# Swaps in an antibody Fv against the Ig-like domain of endoglucanase C

The target is the Ig-like domain of endoglucanase C from Cellulomonas fimi.

Target sequence (residues written without a prefix): TAPVVTRQPVDATVALGADATFTAEASGVPAPTVRWQVRAGRGWKDVAGATGTTLTVRATARTDGTRYRAVFTNAAGSVESAVVRLTVE

Starting Fv (heavy chain H: and light chain L:, each numbered sequentially): VH: EVQLVESGGGLVQPGGSLRLSCAASGFTYNRYFIHWVRQSPGKGLEWVARIATRGTVSRYADSVKGRFTISADTSKNTAYLQMNSLRAEDTAIYYCSRSTPGPPLYLDYWGQGTLVTVSS VL: DIQMTQSPILLSASVGDRVTITCRASQDILNYVAWYQQRTNGSPRLLIYSANNLASGVPSRFSGSRSGTDFTLTISSLQPEDIADYYCQQDYYGLITFGAGTKVEIK

The two are predicted to dock like this:
Amino acid sequence: TAPVVTRQPVDATVALGADATFTAEASGVPAPTVRWQVRAGRGWKDVAGATGTTLTVRATARTDGTRYRAVFTNAAGSVESAVVRLTVE
Amino acid sequence: EVQLVESGGGLVQPGGSLRLSCAASGFTYNRYFIHWVRQSPGKGLEWVARIATRGTVSRYADSVKGRFTISADTSKNTAYLQMNSLRAEDTAIYYCSRSTPGPPLYLDYWGQGTLVTVSS
Amino acid sequence: DIQMTQSPILLSASVGDRVTITCRASQDILNYVAWYQQRTNGSPRLLIYSANNLASGVPSRFSGSRSGTDFTLTISSLQPEDIADYYCQQDYYGLITFGAGTKVEIK
């Protein structure tokens, strides 16, 4: 069966220098793989090495305002999570 | 009641400096962002800068980067906009406003504004 | 670097008319739009946040909507006190830009 998102990530607001975490889960048969993407211009770019259900991002001035999503894929299809934003306070 | 009161506007020559203040009251200061938004006479709104009131992160519009510095003194519930290397196009009413960290950022309370005039 | 193209620049309507102001975003920004009213000699006032949520104390004749990258502020029945300038605003990446504004006047 095609992937269906079962846990959506939520926006994160964290202190400068702390780690923000985003978690997403999906059902599907075969069990889907996950990759995380960051918004880049008008498109999306894969976050290198981010293939688990949890993405960790360090809160810096550079990462403030960045947006992420998870993409779950199996042989039956793909599905995207909600888009979330990291806010540094 | 939530209040934001701007002060420090005035007449300044091109190349000069000016420091604006935004005194806040009626809310838990360290849980908000403070923004500066300016408006040239008879024209539209332009966002200038924001700061997390805990003083950790600030962001600026490209038009003011390198010339303006936003800061906050949480002990006084006051934000500041230090404006250097002022130009004629910086002439505007400067409003102070607030938002939660969001997302989203929307400006739910605004001050009355303070006029900055950059002229010879 | 997200642009909000607001139209019309000037809108003349009669009391009781349905009034529509549009902002188009230069890219997908989800529902990250707010709308503001500014009366002559006044400070801006929040009307709508998150594209379609009415801010506290704002009359129910105001509403917001989104279709893709097009965002609309609607006044269902224009009143004399609605004479003002109106601005849309986006904050998709945590940096704010405004539309150029719409002046609303009564015929």

Every structure and binding outcome here was computed, and nothing was measured.

## H:T56→D

This swap was predicted to hinder binding. In the starting design, our first template, H:T56 in CDR-H2 packed against target L16 and hydrogen-bonded to the backbone of E89. With aspartate, the complex had no reliable pose. A carboxylate is probably a poor neighbor for both a leucine and a glutamate.

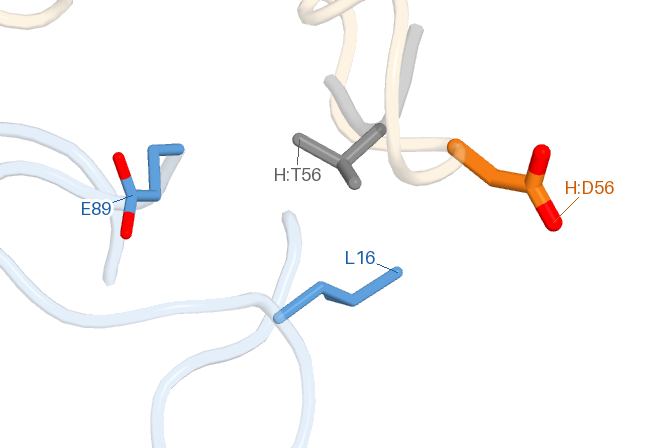
H:T56→D near target L16 and E89, with the old side chain gray, the new one orange and target residues blue. The close-ups each come from a single predicted structure, whose polar contacts are dashed; only those that persist from model to model count as bonds in the text.

## H:R59→K

With H:R59→K, the modelled binder held the target less firmly. This CDR-H2 arginine had formed a salt bridge with D64, in a target loop, and hydrogen-bonded to its backbone. The lysine variant could not be placed with confidence. Lysine keeps the charge, so the reach and forked geometry of the guanidinium likely mattered too.

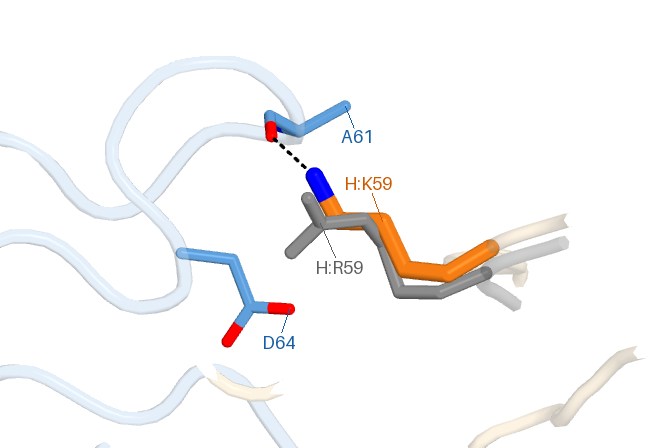
H:R59→K near target A61 and D64.

## L:G94→P

Here the prediction was for looser binding. L:G94 in CDR-L3 had only grazed target R85, and proline left the pose uncertain. Nearby L:D91 and L:Y92 bound R85 through their backbones, so glycine may have allowed a loop shape that other residues disturb. The starting design remained the template.

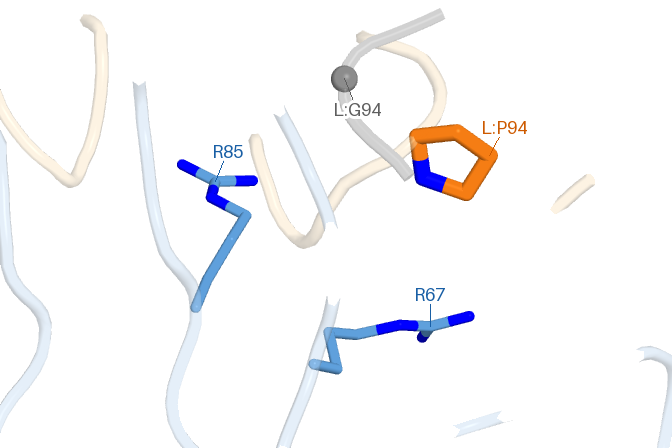
L:G94→P near target R67 and R85.

## H:P103→V + H:L105→I + L:Y32→T

With these swaps present, the computed hold on the target tightened greatly. In CDR-H3, H:V103 packed on D11 and R85 as proline had, and H:I105 brushed R85 as leucine had. In CDR-L1, L:Y32 had packed on and hydrogen-bonded to R67, which threonine hardly reached. Elsewhere, H:P101 gained packing and a backbone hydrogen bond with T13, while H:T56 let go of L16 and E89.

The Fv may have settled differently against the target's strands, but this variant alone could not assign credit to any one swap. It became the template.

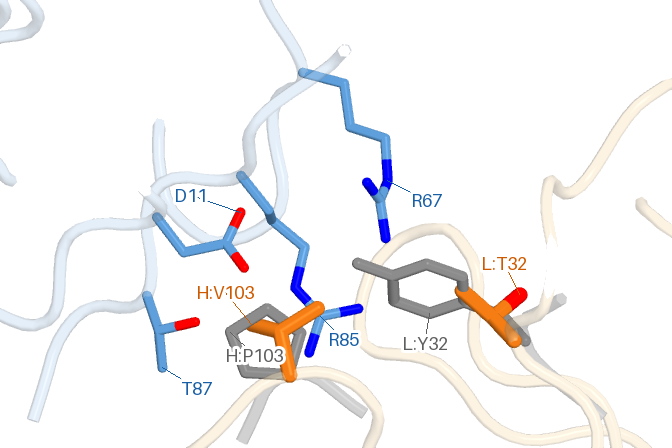
H:P103→V and L:Y32→T near target D11, R67, R85 and T87.

## H:A52→Q

For H:A52→Q, predicted binding was far lower. The CDR-H2 alanine had packed against E89, at the end of the target chain, and glutamine gave no trustworthy pose. I suspect there was room for a methyl group and little more.

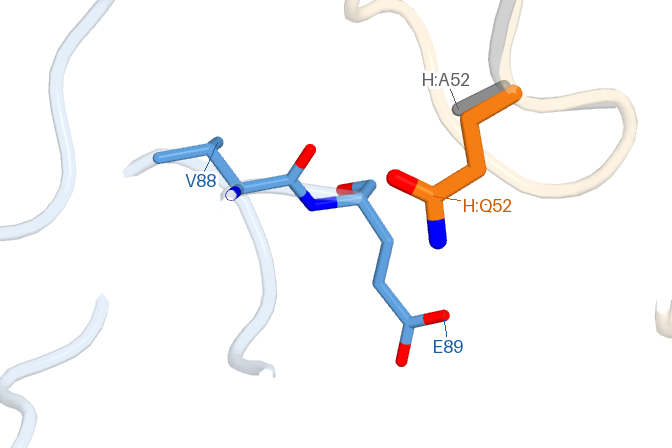
H:A52→Q laid onto the template's pose, near target V88 and E89.

## H:R50→N

Modelled recognition of the target deteriorated sharply with this swap. H:R50 in CDR-H2 had been salt-bridged to D64, and without it the docking became uncertain. Asparagine is short and neutral, so it presumably could neither reach the carboxylate nor balance its charge.

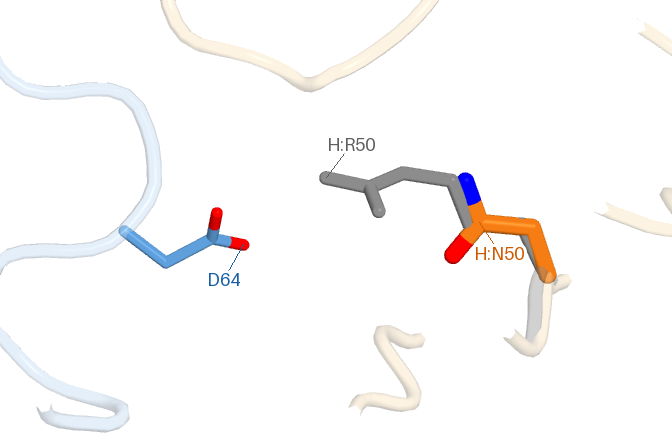
H:R50→N laid onto the template's pose, near target D64.

## H:V103→P

Restoring this proline was predicted to help binding. Either residue packed on D11 and R85, and H:P101 actually lost its backbone hydrogen bond to T13, so the contacts did not explain the gain. Proline may have steadied CDR-H3.

The result also suggested that the earlier improvement came from H:L105→I, L:Y32→T or the pair, and not from valine. This variant became the template.

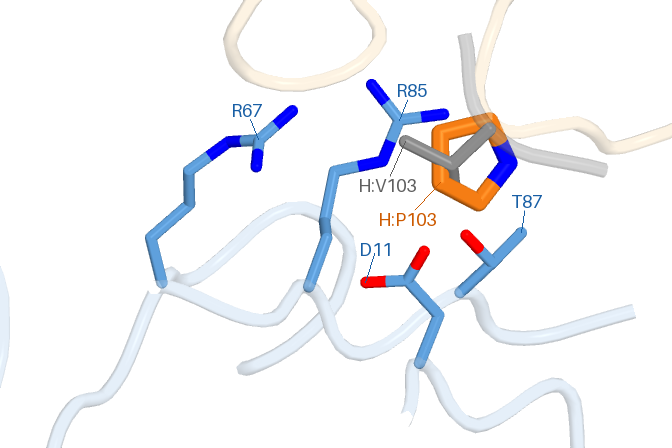
H:V103→P near target D11, R67, R85 and T87.

## H:V57→F

With H:V57→F, the binder was expected to hold the target far less firmly. The CDR-H2 valine had rested on a hydrophobic patch formed by L16 and V88. No dependable pose emerged with phenylalanine, whose ring suited the patch chemically but was probably too large.

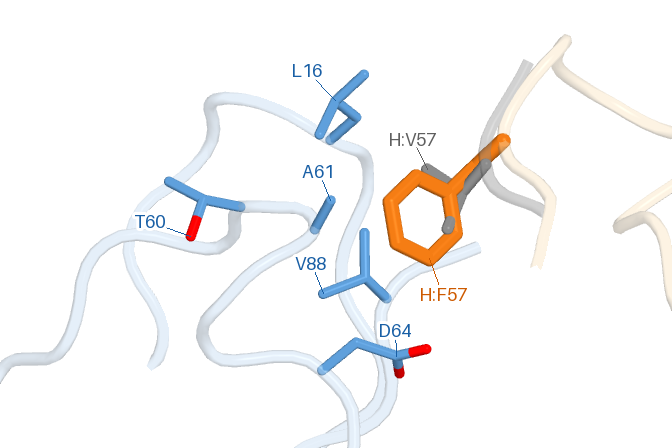
H:V57→F laid onto the template's pose, near target L16, T60, A61, D64 and V88.

## H:V57→L + H:R59→K + L:Y92→F

This combination bound much more loosely in the prediction. In the template, H:V57 covered L16 and V88, and H:R59 held D64. L:Y92 in CDR-L3 packed on R67 and made backbone hydrogen bonds to R67 and R85. The variant had no credible pose in which to check these contacts. H:R59→K had already hurt alone, making it a suspect, but the effects could not be separated.

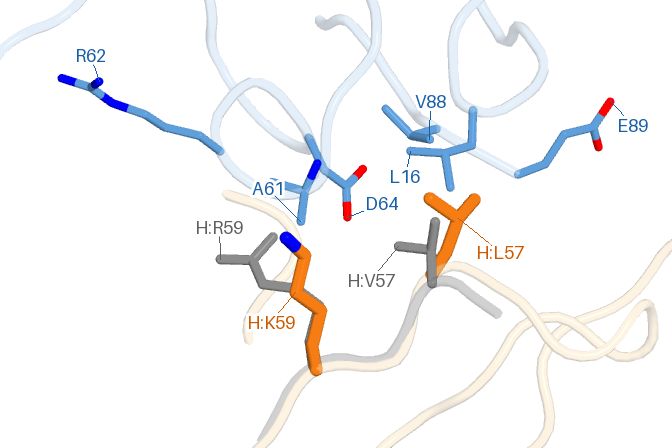
H:V57→L and H:R59→K laid onto the template's pose, near target L16, A61, R62, D64, V88 and E89.

## H:F33→Y

With tyrosine here, the computed hold loosened greatly. H:F33 in CDR-H1 had packed on T87 and E89, along the target's last strand. Tyrosine gave up that packing and hydrogen-bonded to the backbone of V88. Satisfying the added hydroxyl seems to have cost the ring its seat, a poor trade.

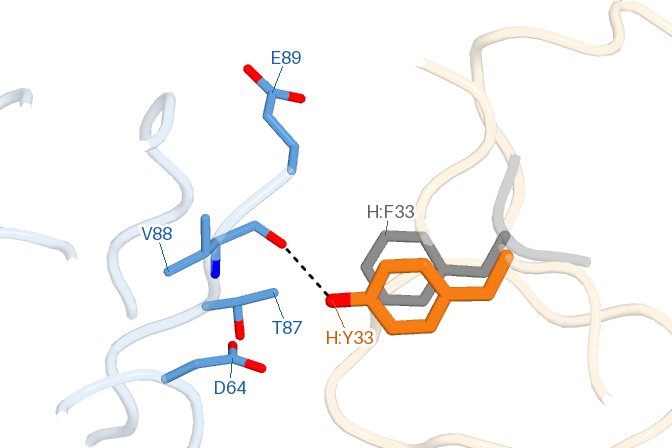
H:F33→Y near target D64, T87, V88 and E89.

## H:G102→T

For H:G102→T, predicted binding was lower. This CDR-H3 glycine had lightly touched T13, R85 and T87, whereas threonine made no persistent contact. L:Y93 picked up a hydrogen bond to the G41 backbone, which did not compensate. Lying between prolines, this position may have needed the backbone freedom of glycine.

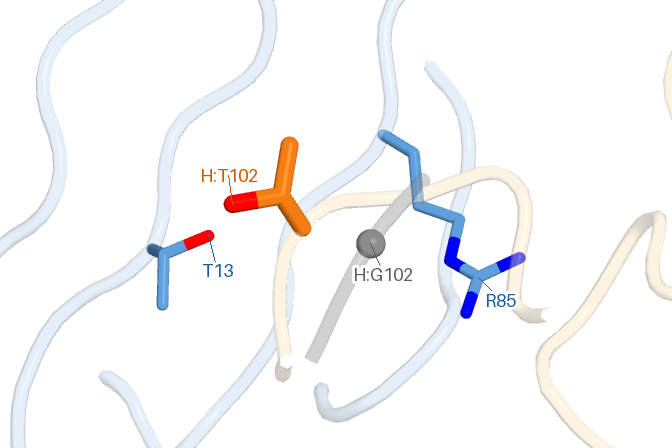
H:G102→T near target T13 and R85.

## L:D28→I

Modelled recognition deteriorated badly. Aspartate and isoleucine at this CDR-L1 position each only skimmed R39, and across the interface H:F33 lost its packing on E89. Those changes hardly accounted for so large a drop. The negative charge may have complemented the target's arginines even without a close salt bridge.

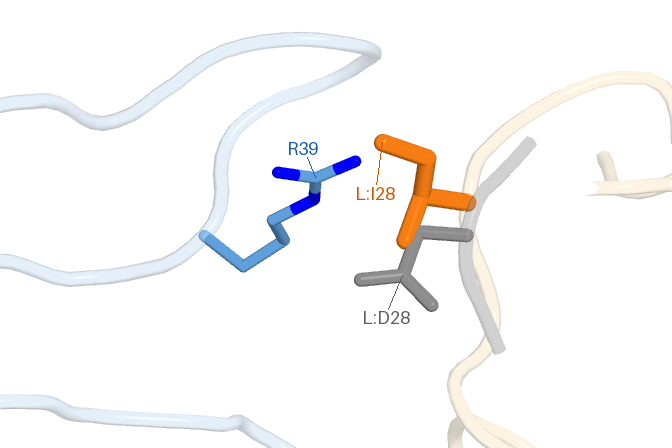
L:D28→I near target R39.

## H:R59→N + H:G102→I + L:D28→N

Together these swaps were predicted to hinder binding severely. They replaced the arginine that bridged to D64, the glycine beside T13, R85 and T87, and the aspartate near R39. The complex could no longer be modelled confidently. Each position had already suffered from a different single swap, so all were plausible contributors.

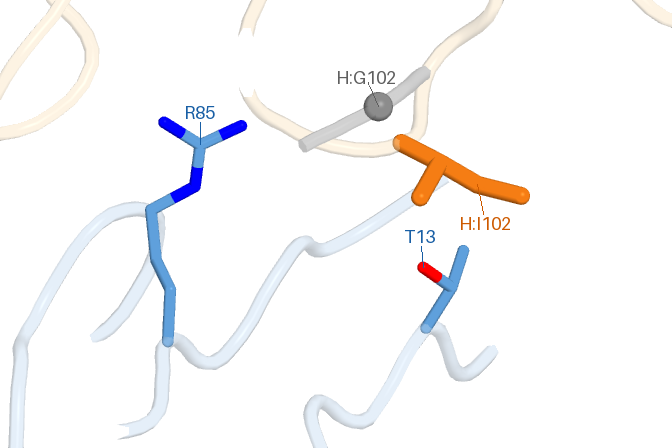
H:G102→I laid onto the template's pose, near target T13 and R85.

## H:P104→R + H:I105→F + L:T32→Y

With this set, the modelled binder held the target far less firmly. H:P104 in CDR-H3 had made no lasting contact, and arginine just reached D11 and R85. H:F105 packed on R85 and T87, where isoleucine had only brushed R85. L:Y32 hydrogen-bonded to D11 and packed on R67 and R85, where threonine had only grazed R67. H:P103 exchanged its packing on R85 for a backbone hydrogen bond, and H:T56 returned to L16.

The added contacts were therefore a poor guide. Bulky side chains may have crowded R85, with the new arginine also bringing like charge, though no swap was isolated.

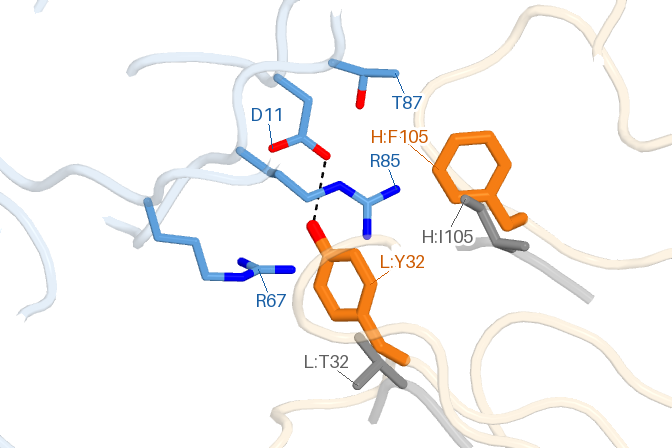
L:T32→Y and H:I105→F near target D11, R67, R85 and T87.

## L:Y92→F

This swap on its own was predicted to tighten binding. Phenylalanine kept the packing on R67 and the backbone hydrogen bonds to R67 and R85, and it added packing on R39. L:Q27 and the backbone of L:D28 also gained hydrogen bonds to R39, while H:F33 lost touch with E89.

Aromatic rings pack well against arginine, and shedding the hydroxyl may have let R39 settle against the light chain. The earlier combination containing this swap had thus probably suffered from its heavy-chain changes. This variant became the template.

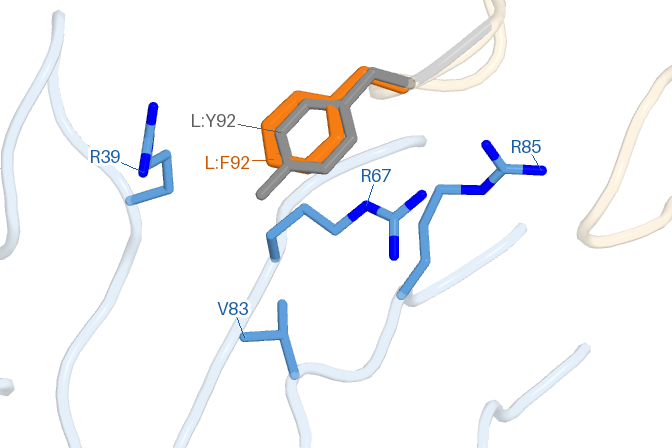
L:Y92→F near target R39, R67, V83 and R85.

## L:I96→M

With methionine at this CDR-L3 position, the expected hold loosened. Neither residue made sustained contact with the target, so the interface offered no explanation. The stiffer, branched isoleucine may have supported the loop better.

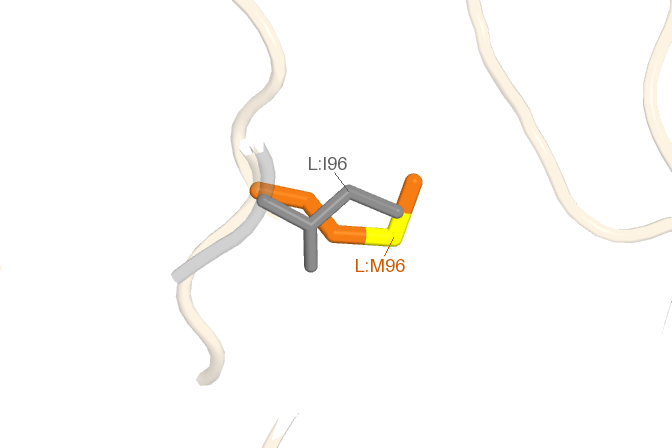
L:I96→M, with no target residue close enough to be drawn.

## L:G94→Y

For L:G94→Y, computed binding was far lower. Glycine had grazed R85, and tyrosine made only glancing contact with D64, G65 and R85. L:F92 lost its backbone hydrogen bond to R85, L:Y93 its packing on R67, and L:Q27 its hydrogen bond to R39.

In exchange, the L:Y93 backbone bonded to R85, L:D28 formed a salt bridge with R39, and H:R59 bonded to the A61 backbone. As with proline, replacing glycine seems to have disturbed how CDR-L3 met the target.

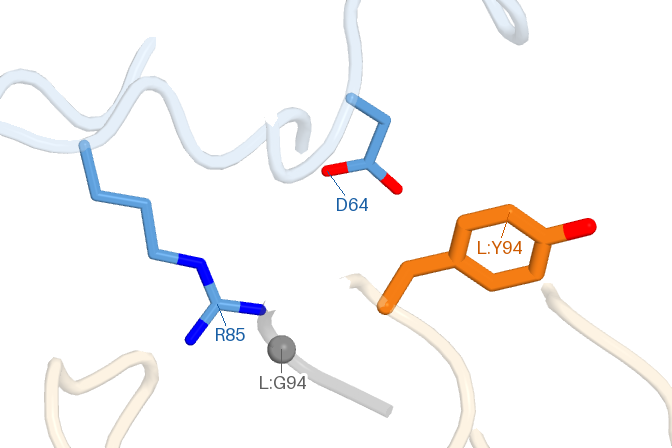
L:G94→Y near target D64 and R85.

## The resulting design

The best design carried H:L105→I + L:Y32→T + L:Y92→F. It had a confidently modelled interface and was predicted to bind far better than the start.

Final sequence: VH: EVQLVESGGGLVQPGGSLRLSCAASGFTYNRYFIHWVRQSPGKGLEWVARIATRGTVSRYADSVKGRFTISADTSKNTAYLQMNSLRAEDTAIYYCSRSTPGPPIYLDYWGQGTLVTVSS VL: DIQMTQSPILLSASVGDRVTITCRASQDILNTVAWYQQRTNGSPRLLIYSANNLASGVPSRFSGSRSGTDFTLTISSLQPEDIADYYCQQDFYGLITFGAGTKVEIK

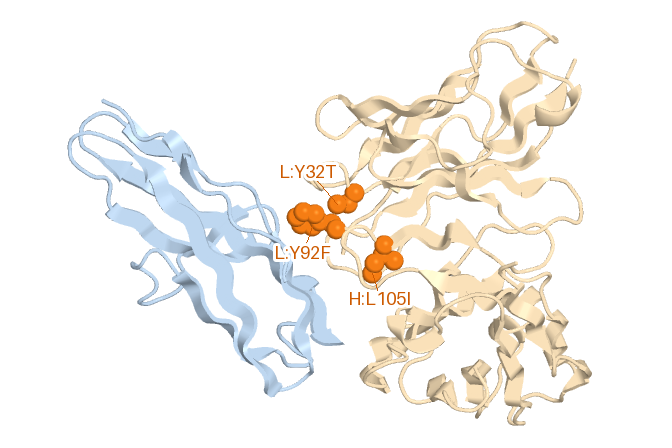
The final complex, with the target pale blue, the binder pale orange and the side chains that differ from the start as orange spheres.

## What this target wants

The predictions favored arginines at H:R50 and H:R59 facing target D64, where even lysine at the latter fell short. Along the last strand they favored closely fitted nonpolar side chains: H:F33 on T87, tiny H:A52 on E89, and compact H:V57 on L16, V88 and E89. Added bulk or polarity there fared badly in the models, as did an acid in place of H:T56.

On the arginine-rich surface, the preferred design placed the aromatic L:F92 and L:Y93 on R39 and R67, with phenylalanine favored over tyrosine at the former. L:D91 paired with R85, although that position was never varied. L:Q27 and the backbone of L:D28 held R39, and aspartate was worth keeping there. H:P103 packed on D11 and R85, and the accompanying H:I105 and L:T32 were supported only as a pair.

The predictions also favored leaving H:G102, L:G94 and L:I96 alone, despite their slight or absent contacts. They argued against crowding R85 with large side chains and against trading well-fitted packing for a new hydrogen bond.